The target was a BolA-like protein from Filarioidea: MNVTLQKKLEMALKPTHLSVEDFSDGCGLKFRLVIVSDSFDNKTTLASHRLVYDVLKEEMQAIHALEIKTYTPEKWNAIDESEKTKTVY

The starting antibody Fv, numbered sequentially along each chain, was: VH: QVQLVQSGAEVKKPGASVKVSCKASGYSSNAIANNWVRQATGQGLEWMGGMDLGTGGTGYAQKFQGRVTMTTNTAISTAYMELSSLRSEDTAVYYCVRSHLLIYPGELLYWMDPWGQGTLVTVSS VL: QSVLTQPPSASGTPGQRVTISCSGSSSIIEGSDISWYQQLPGTAPKLLIYSDNKRASGVPDRFSGSKSGTSASLAIGGLQSEDEADYYCAADLDSPEQWAVFGGGTRLTVL

Structure prediction before any mutation:
């Protein structure tokens, strides 16, 4: 699953940074995504998350929990290194 | 559960500005935006603009571009909407509304709830 | 100009089923999530339906939503006197400068 997510996100969004963290447990498949892409330029959080969801729509049938952070490269490069490791929501 | 409490009613003259506050009480981990919607007396609902909590950016409806500014003070959980160059047509109840996003297996859910109690702004000469 | 058009009024008697329509272009109706709001006199709007057909917390199952083509509908079954209110449809848009648009509203009278 992790490799499938990486390949689909890389093909569709061409990210400058991509992190796919598997935190699955006995309840099912769980992933945290950090995606940095020009595809998020001039988009709301809702529009950006819908775009990621649409890319992964087949995989979402099997994923129990998905946490998504989306950034433009400009916003990502402006973030302090310590903040890049935190959940923003 | 989250409640939104707005500042009190205001009376303004044409050409003035108004700033309405909206304080959130309680906790919501799924909130992604603050929105402002107005309703003139006996009229429908009109989306004015919002602030995206994830991006930090704003969006303003074309009708209000150049006259509206939306800000937040996160330390006190308060959103603000300022409307300048007021006209009699701006007489309305102004609502703040939160948006939420939740991702379930097979679903992406988005909703606008709760609404503040509303703030009447009256513009008269 | 309203992107979403609703009849200005609707009526029914207690126990009946009433539907309220919301018309727009197929790109808006099929391309957006549709939500419905109830506004009782003198109060703020309350979310009834989101994501086309999902009921908000605490909303009775006699309220239901649907959409097809150029139209969305709110159905209210088992009509009660407390359902007398204004009802608004809305579309959530992906536009960075227009996140939502509302219909003109429908005043429901319970006779």
């Amino acid at each position: 699953m992790n490799v499938t997510l990486q390949k689909k996100l890389e093909m569709a969004l061409k990210p400058t940074h991509l992190s796919v963290e598997d935190f699955s447990d006995g309840c099912g498949l769980k992933f945290r995504l950090v995606i940095v892409s020009d595809s998020f330029d001039n988009k709301t959080t809702l529009a950006s998350h819908r775009l990621v969801y649409d890319v992964l729509k087949e995989e979402m049938q099997a994923i129990h929990a998905l946490e998504i952070k989306t950034y433009t490269p400009e916003k990502w490069n402006a973030i302090d290194e310590s903040e890049k490791t935190k959940t923003v929501y | 559960q989250v409640q939104l409490v707005q500042s009190g009613a205001e009376v303004k003259k044409p050409g003035a500005s108004v700033k309405v506050s909206c304080k959130a009480s309680g906790y919501s981990s799924n909130a992604i935006a603050n929105n402002w919607v107005r309703q003139a007396t006996g009229q429908g609902l009109e989306w004015m603009g919002g602030m995206d909590l994830g991006t930090g950016g704003t969006g303003y409806a074309q009708k209000f571009q150049g006259r509206v500014t939306m800000t937040t003070n996160t330390a006190i959980s308060t959103a603000y909407m300022e409307l300048s160059s007021l006209r009699s047509e701006d007489t309305a109840v102004y609502y703040c509304v939160r948006s939420h996003l939740l991702i379930y297996p097979g679903e992406l859910l988005y909703w606008m709830d709760p609404w503040g109690q509303g703030t009447l702004v009256t513009v008269s000469s | 100009q309203s992107v979403l058009t609703q009849p200005p009024s609707a009526s029914g008697t207690p126990g009946q089923r009433v539907t309220i329509s919301c018309s727009g272009s197929s790109s808006i109706i099929e391309g957006s999530d549709i939500s419905w709001y109830q506004q009782l006199p003198g109060t703020a709007p309350k979310l009834l339906i989101y994501s086309d057909n999902k009921r908000a917390s605490g909303v009775p199952d006699r309220f239901s939503g649907s959409k097809s083509g150029t139209s969305a509908s709110l159905a209210i079954g088992g009509l009660q006197s407390e359902d007398e209110a204004d009802y608004y449809c809305a579309a959530d848009l992906d536009s960075p400068e227009q996140w939502a648009v509302f219909g003109g509203g429908t005043r429901l009278t319970v006779l």

All structures and outcomes here were predicted by computer, and none was tested at the bench.

The first step, heavy-chain G54D, seemed unfavorable to predicted binding. In CDR-H2, the glycine backbone had hydrogen-bonded to target K75. The aspartate rested against target T45 without pairing with the lysine, and the lost bond may have outweighed a new contact between heavy-chain L101 and target L46.

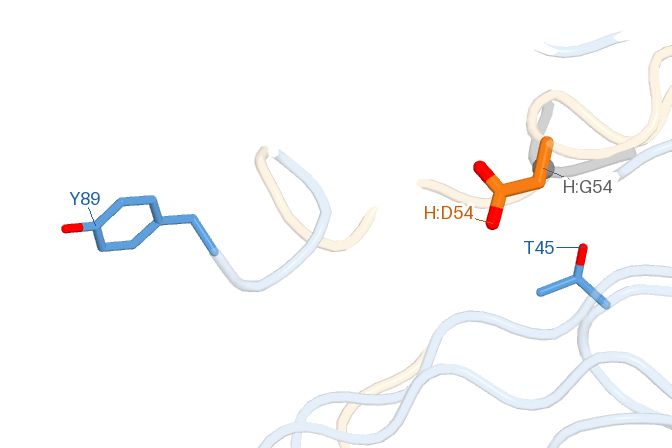
Heavy-chain G54D beside target T45 and Y89, with the old side chain gray, the new one orange and target residues blue. The close-ups each come from a single predicted structure, whose polar contacts are dashed; a bond that most other predictions lack is treated as absent in the text.

With heavy-chain G57I, predicted affinity decreased. The isoleucine reached target loop residues N42 and K43, where glycine had made no lasting contact. However, heavy-chain I32 lost target L46 and heavy-chain P105 lost target I63, so the local gain apparently came at a cost elsewhere.

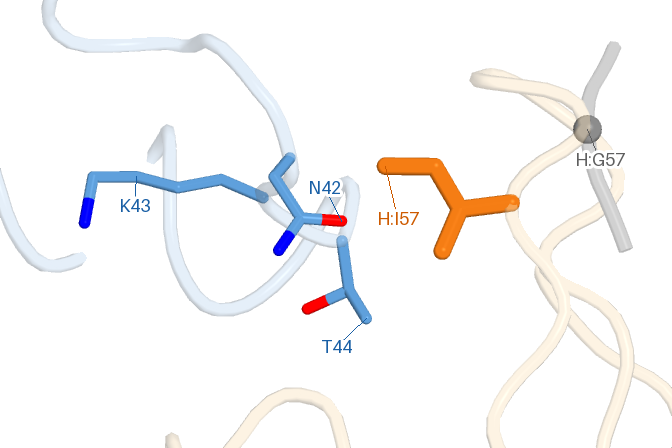
Heavy-chain G57I beside target N42, K43 and T44.

Next came heavy-chain Y104L with light-chain D33F/L93N, and the computed verdict was beneficial. Light-chain position 33, in CDR-L1, traded a salt bridge to target R50 for aromatic packing against it. Heavy-chain position 104 still only grazed the target, and light-chain 93 stayed clear.

Elsewhere, heavy-chain L101 and light-chain D92 gained target L46, and heavy-chain I103 gained target L66. The added packing may have offset the loss of light-chain D94's salt bridge to R50 and light-chain P96's contact with target N42. No swap could be credited alone, and all three entered the incumbent, the best design so far.

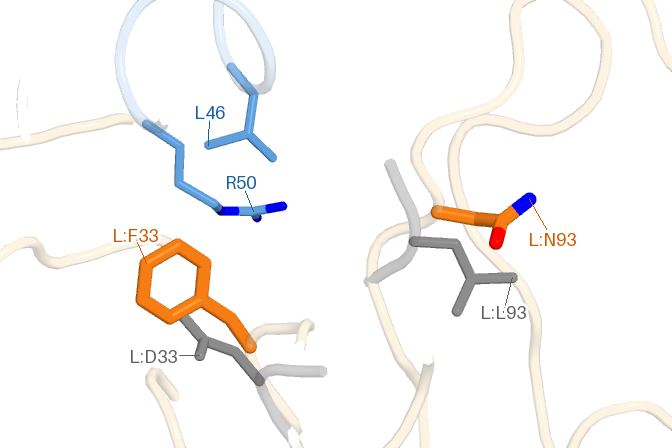
Light-chain D33F/L93N with target L46 and R50.

Placed in the incumbent, heavy-chain S29R/G106A/L108Y with light-chain F33Y appeared strongly unfavorable to modelled binding. Heavy-chain G106 had made backbone hydrogen bonds to target Y53 and M60, while heavy-chain L108 and light-chain F33 had both leaned on target R50. Larger side chains may have crowded this patch, but the variant could not be placed reliably enough to tell.

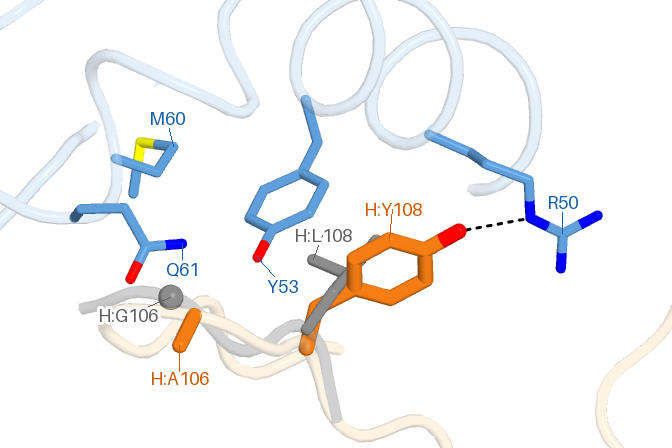
Heavy-chain G106A/L108Y with target R50, Y53, M60 and Q61.

The heavy-chain P105D variant's predicted affinity increased. In CDR-H3, proline had rested on target I63 and H64, whereas aspartate hydrogen-bonded to H64 through both backbone and side chain. Heavy-chain I103 also gained a backbone bond to target strand residue L66, and heavy-chain L104 settled against H64, although the bonds from heavy-chain G106 to target M60 and heavy-chain E107 to target Y53 disappeared. Replacing proline frees a backbone NH and relaxes the loop, which plausibly allowed the new pairing. The swap was kept.

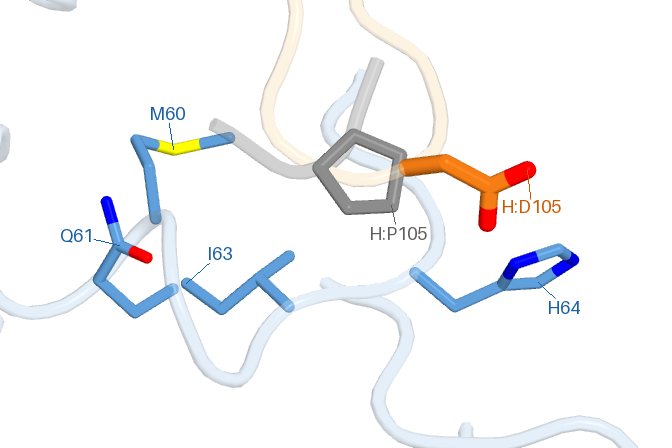
Heavy-chain P105D with target M60, Q61, I63 and H64.

Heavy-chain G56M was judged inconsequential for predicted binding and was not kept. Glycine had only brushed target K75, and methionine found no steady partner for its nonpolar chain.

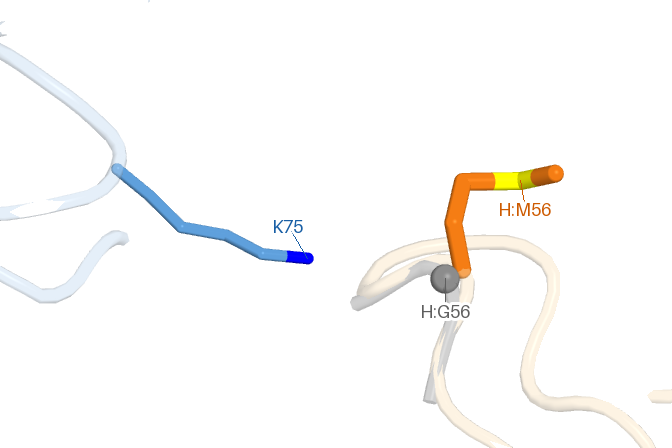
Heavy-chain G56M near target K75.

Heavy-chain L104P/G106I/L108Y with light-chain D94S looked highly unfavorable to predicted binding. The old residues had engaged target H64, Y53 and R50, including a light-chain D94 salt bridge that had returned in the incumbent. No trustworthy pose emerged to explain the drop, though this was the second such outcome with heavy-chain positions 106 and 108 both enlarged.

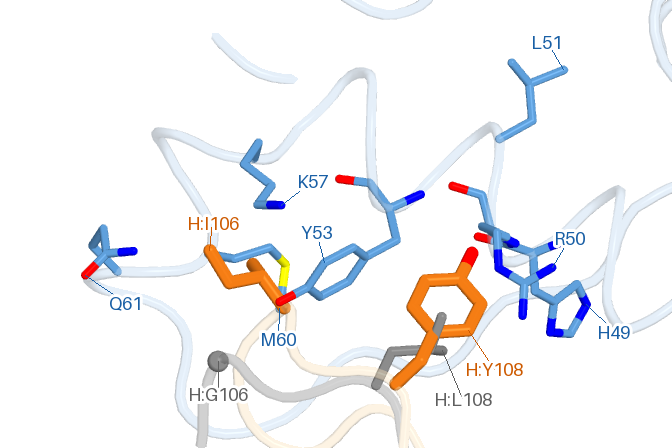
Heavy-chain G106I/L108Y, laid onto the earlier design's pose, near target H49, R50, Y53 and M60.

With heavy-chain G106V alone, computed affinity fell. Valine kept the backbone bond to target Y53 and added packing against target M60 and Q61, but heavy-chain L104 came off target H64. Glycine may permit a loop shape that residues with side chains adopt less easily.

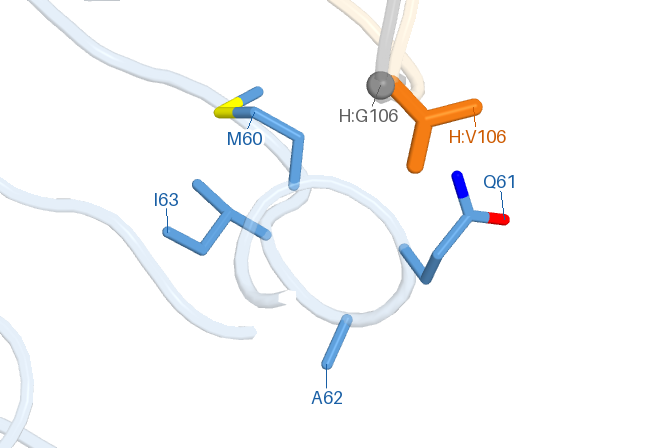
Heavy-chain G106V with target M60, Q61, A62 and I63.

For heavy-chain I32M/G56Q with light-chain W99M, the computed verdict was severely detrimental. In CDR-H1, methionine kept target T45 but lost L46, while the light-chain methionine only skimmed target T44, where the broad tryptophan ring had rested. Heavy-chain Q56 found no partner. The antibody shifted toward target E67, V88 and Y89, giving up contacts with I68 and K75, and no single swap could be blamed.

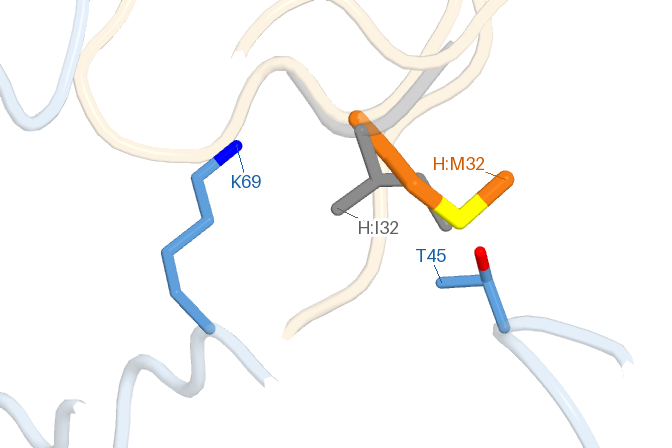
Heavy-chain I32M near target T45 and K69, with the old binder laid onto the new pose.

Heavy-chain D52S/G106N/L108W seemed very unfavorable to modelled binding. In CDR-H2, D52 had hydrogen-bonded to both the backbone and side chain of target T45, and serine kept only the side-chain bond. Asparagine bonded to target Y53, and tryptophan spread across target L46, H49, R50 and Y53. Yet the pose moved and contacts with target I68 and K75 were lost, so broader local packing apparently did not compensate.

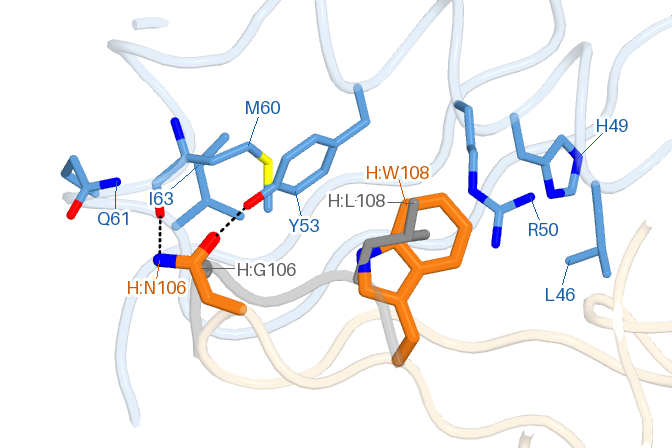
Heavy-chain G106N/L108W with target L46, H49, R50, Y53 and M60.

The heavy-chain D52N variant's predicted affinity dropped sharply. Asparagine kept one hydrogen bond to target T45 but lost the packing and the bond to its backbone. The pose shifted again, separating heavy-chain I32, T55 and I103 from target L46, K75 and I68, respectively. T45 begins a helix, where exposed backbone NH groups suit a negative charge, so the aspartate probably anchored the antibody by capping that helix. A neutral amide of similar size did not substitute.

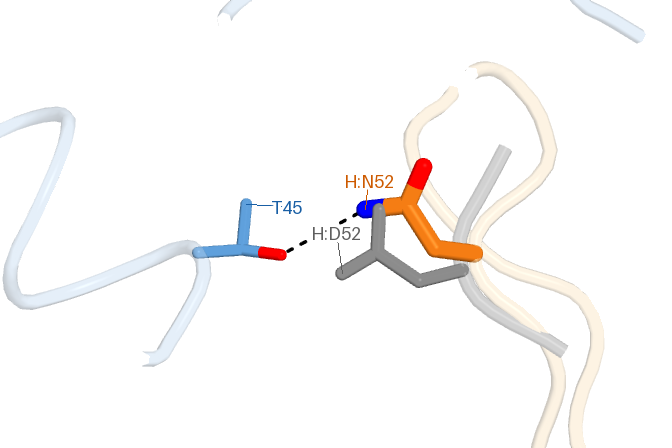
Heavy-chain D52N at target T45, with the old binder laid onto the new pose.

Heavy-chain D52A/G54L/I103A/L108I came out as strongly detrimental in the prediction. A52 could not reproduce the hydrogen bonds to target T45, A103 kept its backbone bond but fell short of target M60 and I68, and I108 lost target R50. L54 found target K69 and Y71 in a shifted pose. Losing the aspartate might have sufficed, though the thinner CDR-H3 packing could have contributed.

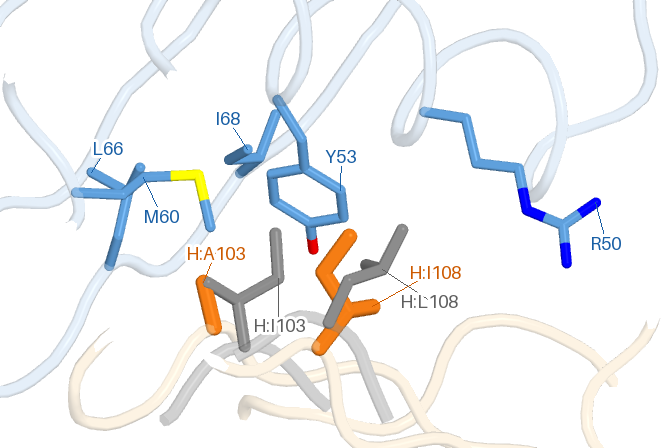
Heavy-chain I103A/L108I with target R50, Y53, M60, L66 and I68.

Heavy-chain I32V/D105R/Y110F with light-chain D92N appeared inconsequential for predicted binding, leaving the incumbent in place. Arginine preserved the backbone bond to target H64, and phenylalanine covered target L46 without tyrosine's hydroxyl. Valine lost L46, and asparagine lost both L46 and a salt bridge to target R50. New contacts from light-chain G31, F33 and D94 to the same target helix may have compensated.

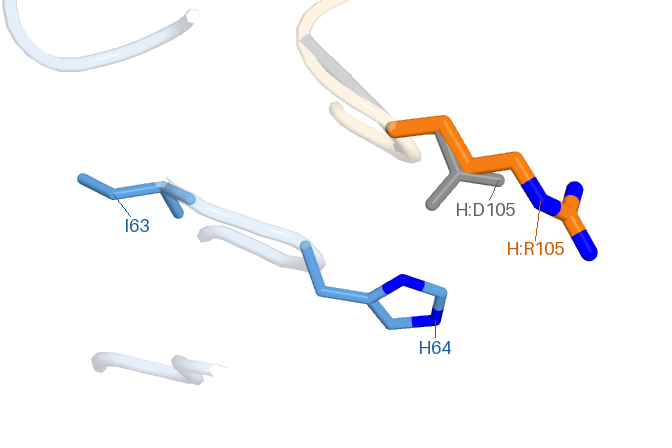
Heavy-chain D105R with target I63 and H64.

With heavy-chain G54D/G57I/H100G/L104F, predicted affinity rose, and all four swaps joined the incumbent. D54 now formed a salt bridge and a backbone bond with target K75, while I57 lay across target N42, K43 and T44. F104 met target H64 as leucine had, and position 100 remained out of contact. Light-chain D94 gained target L46 and A47, while light-chain D92 lost target L46 and R50, and heavy-chain T55 released K75.

G54D and G57I had each been unfavorable alone in the starting design, so context evidently mattered. Their pairing, the earlier swaps or the accompanying CDR-H3 changes could each have been responsible.

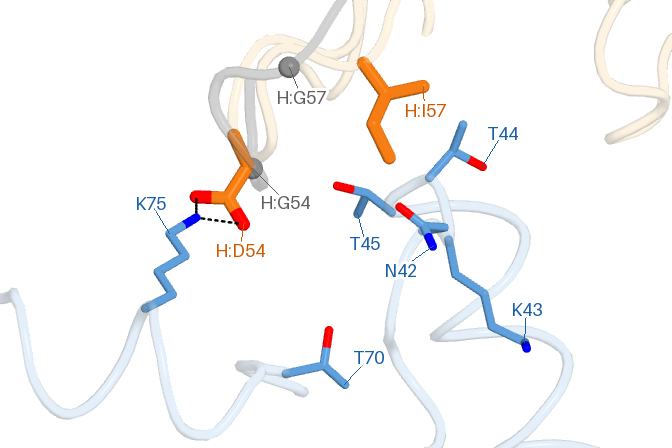
Heavy-chain G54D/G57I with target N42, K43, T44 and K75.

The computed verdict on heavy-chain D105T was neutral, and the incumbent stood. Threonine lost the side-chain bond to target H64 but kept the backbone one, and heavy-chain I103 picked up target M60. This suggested that P105D had helped mainly through the backbone.

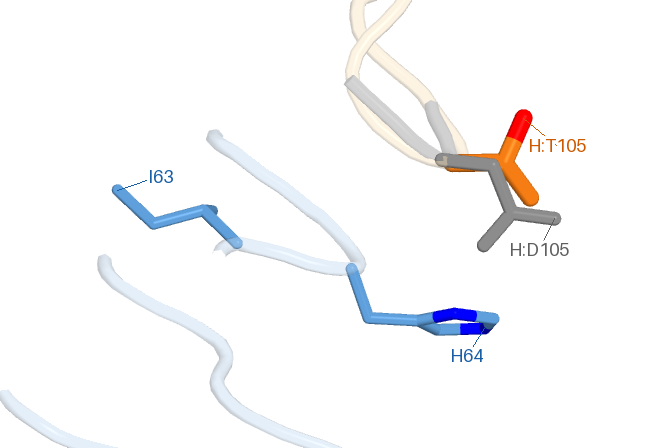
Heavy-chain D105T with target I63 and H64.

Heavy-chain A31V/L102K/D105R with light-chain W99A seemed to make little difference to predicted binding and was not adopted. Heavy-chain positions 31 and 102 stayed off the target, and arginine again held the backbone bond to target H64. Alanine gave up the tryptophan's contact with target T44, while heavy-chain L101 gained target T45, so that ring looked dispensable in this setting.

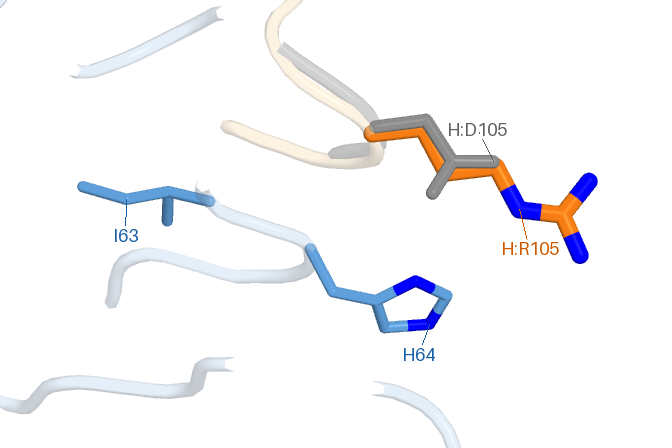
Heavy-chain D105R beside target I63 and H64.

The best design carried heavy-chain G54D/G57I/H100G/Y104F/P105D and light-chain D33F/L93N. It was predicted to bind far better than the start, with a confidently modelled interface: VH: QVQLVQSGAEVKKPGASVKVSCKASGYSSNAIANNWVRQATGQGLEWMGGMDLDTGITGYAQKFQGRVTMTTNTAISTAYMELSSLRSEDTAVYYCVRSGLLIFDGELLYWMDPWGQGTLVTVSS VL: QSVLTQPPSASGTPGQRVTISCSGSSSIIEGSFISWYQQLPGTAPKLLIYSDNKRASGVPDRFSGSKSGTSASLAIGGLQSEDEADYYCAADNDSPEQWAVFGGGTRLTVL

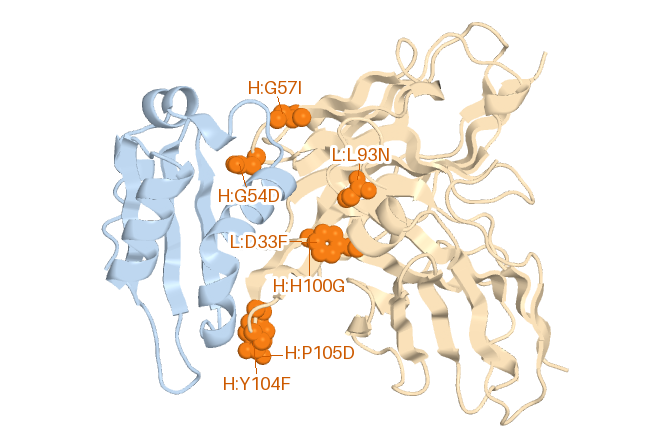
The whole final complex, with the target pale blue, the binder pale orange and side chains changed from the start as orange spheres.

Overall, the predictions favored an aspartate at heavy-chain 52 to hold the start of the target helix at T45. Along that helix they favored nonpolar packing from heavy-chain I32, L101, L108 and Y110, with acidic light-chain D94 facing target R50. In CDR-H3 they preferred a substantial hydrophobe at 103 against target L66 and I68, glycine at 106, and a residue at 105 whose backbone could pair with target H64, as aspartate, threonine and arginine all did. An acid at heavy-chain 54 for target K75 and isoleucine at heavy-chain 57 for the target's N42 to T44 loop were favored only in combination with other swaps.

The predictions argued against replacing heavy-chain D52, keeping proline at heavy-chain 105 or adding a side chain at heavy-chain 106. Every variant that replaced heavy-chain L108 also fared far worse, although that position was never changed alone.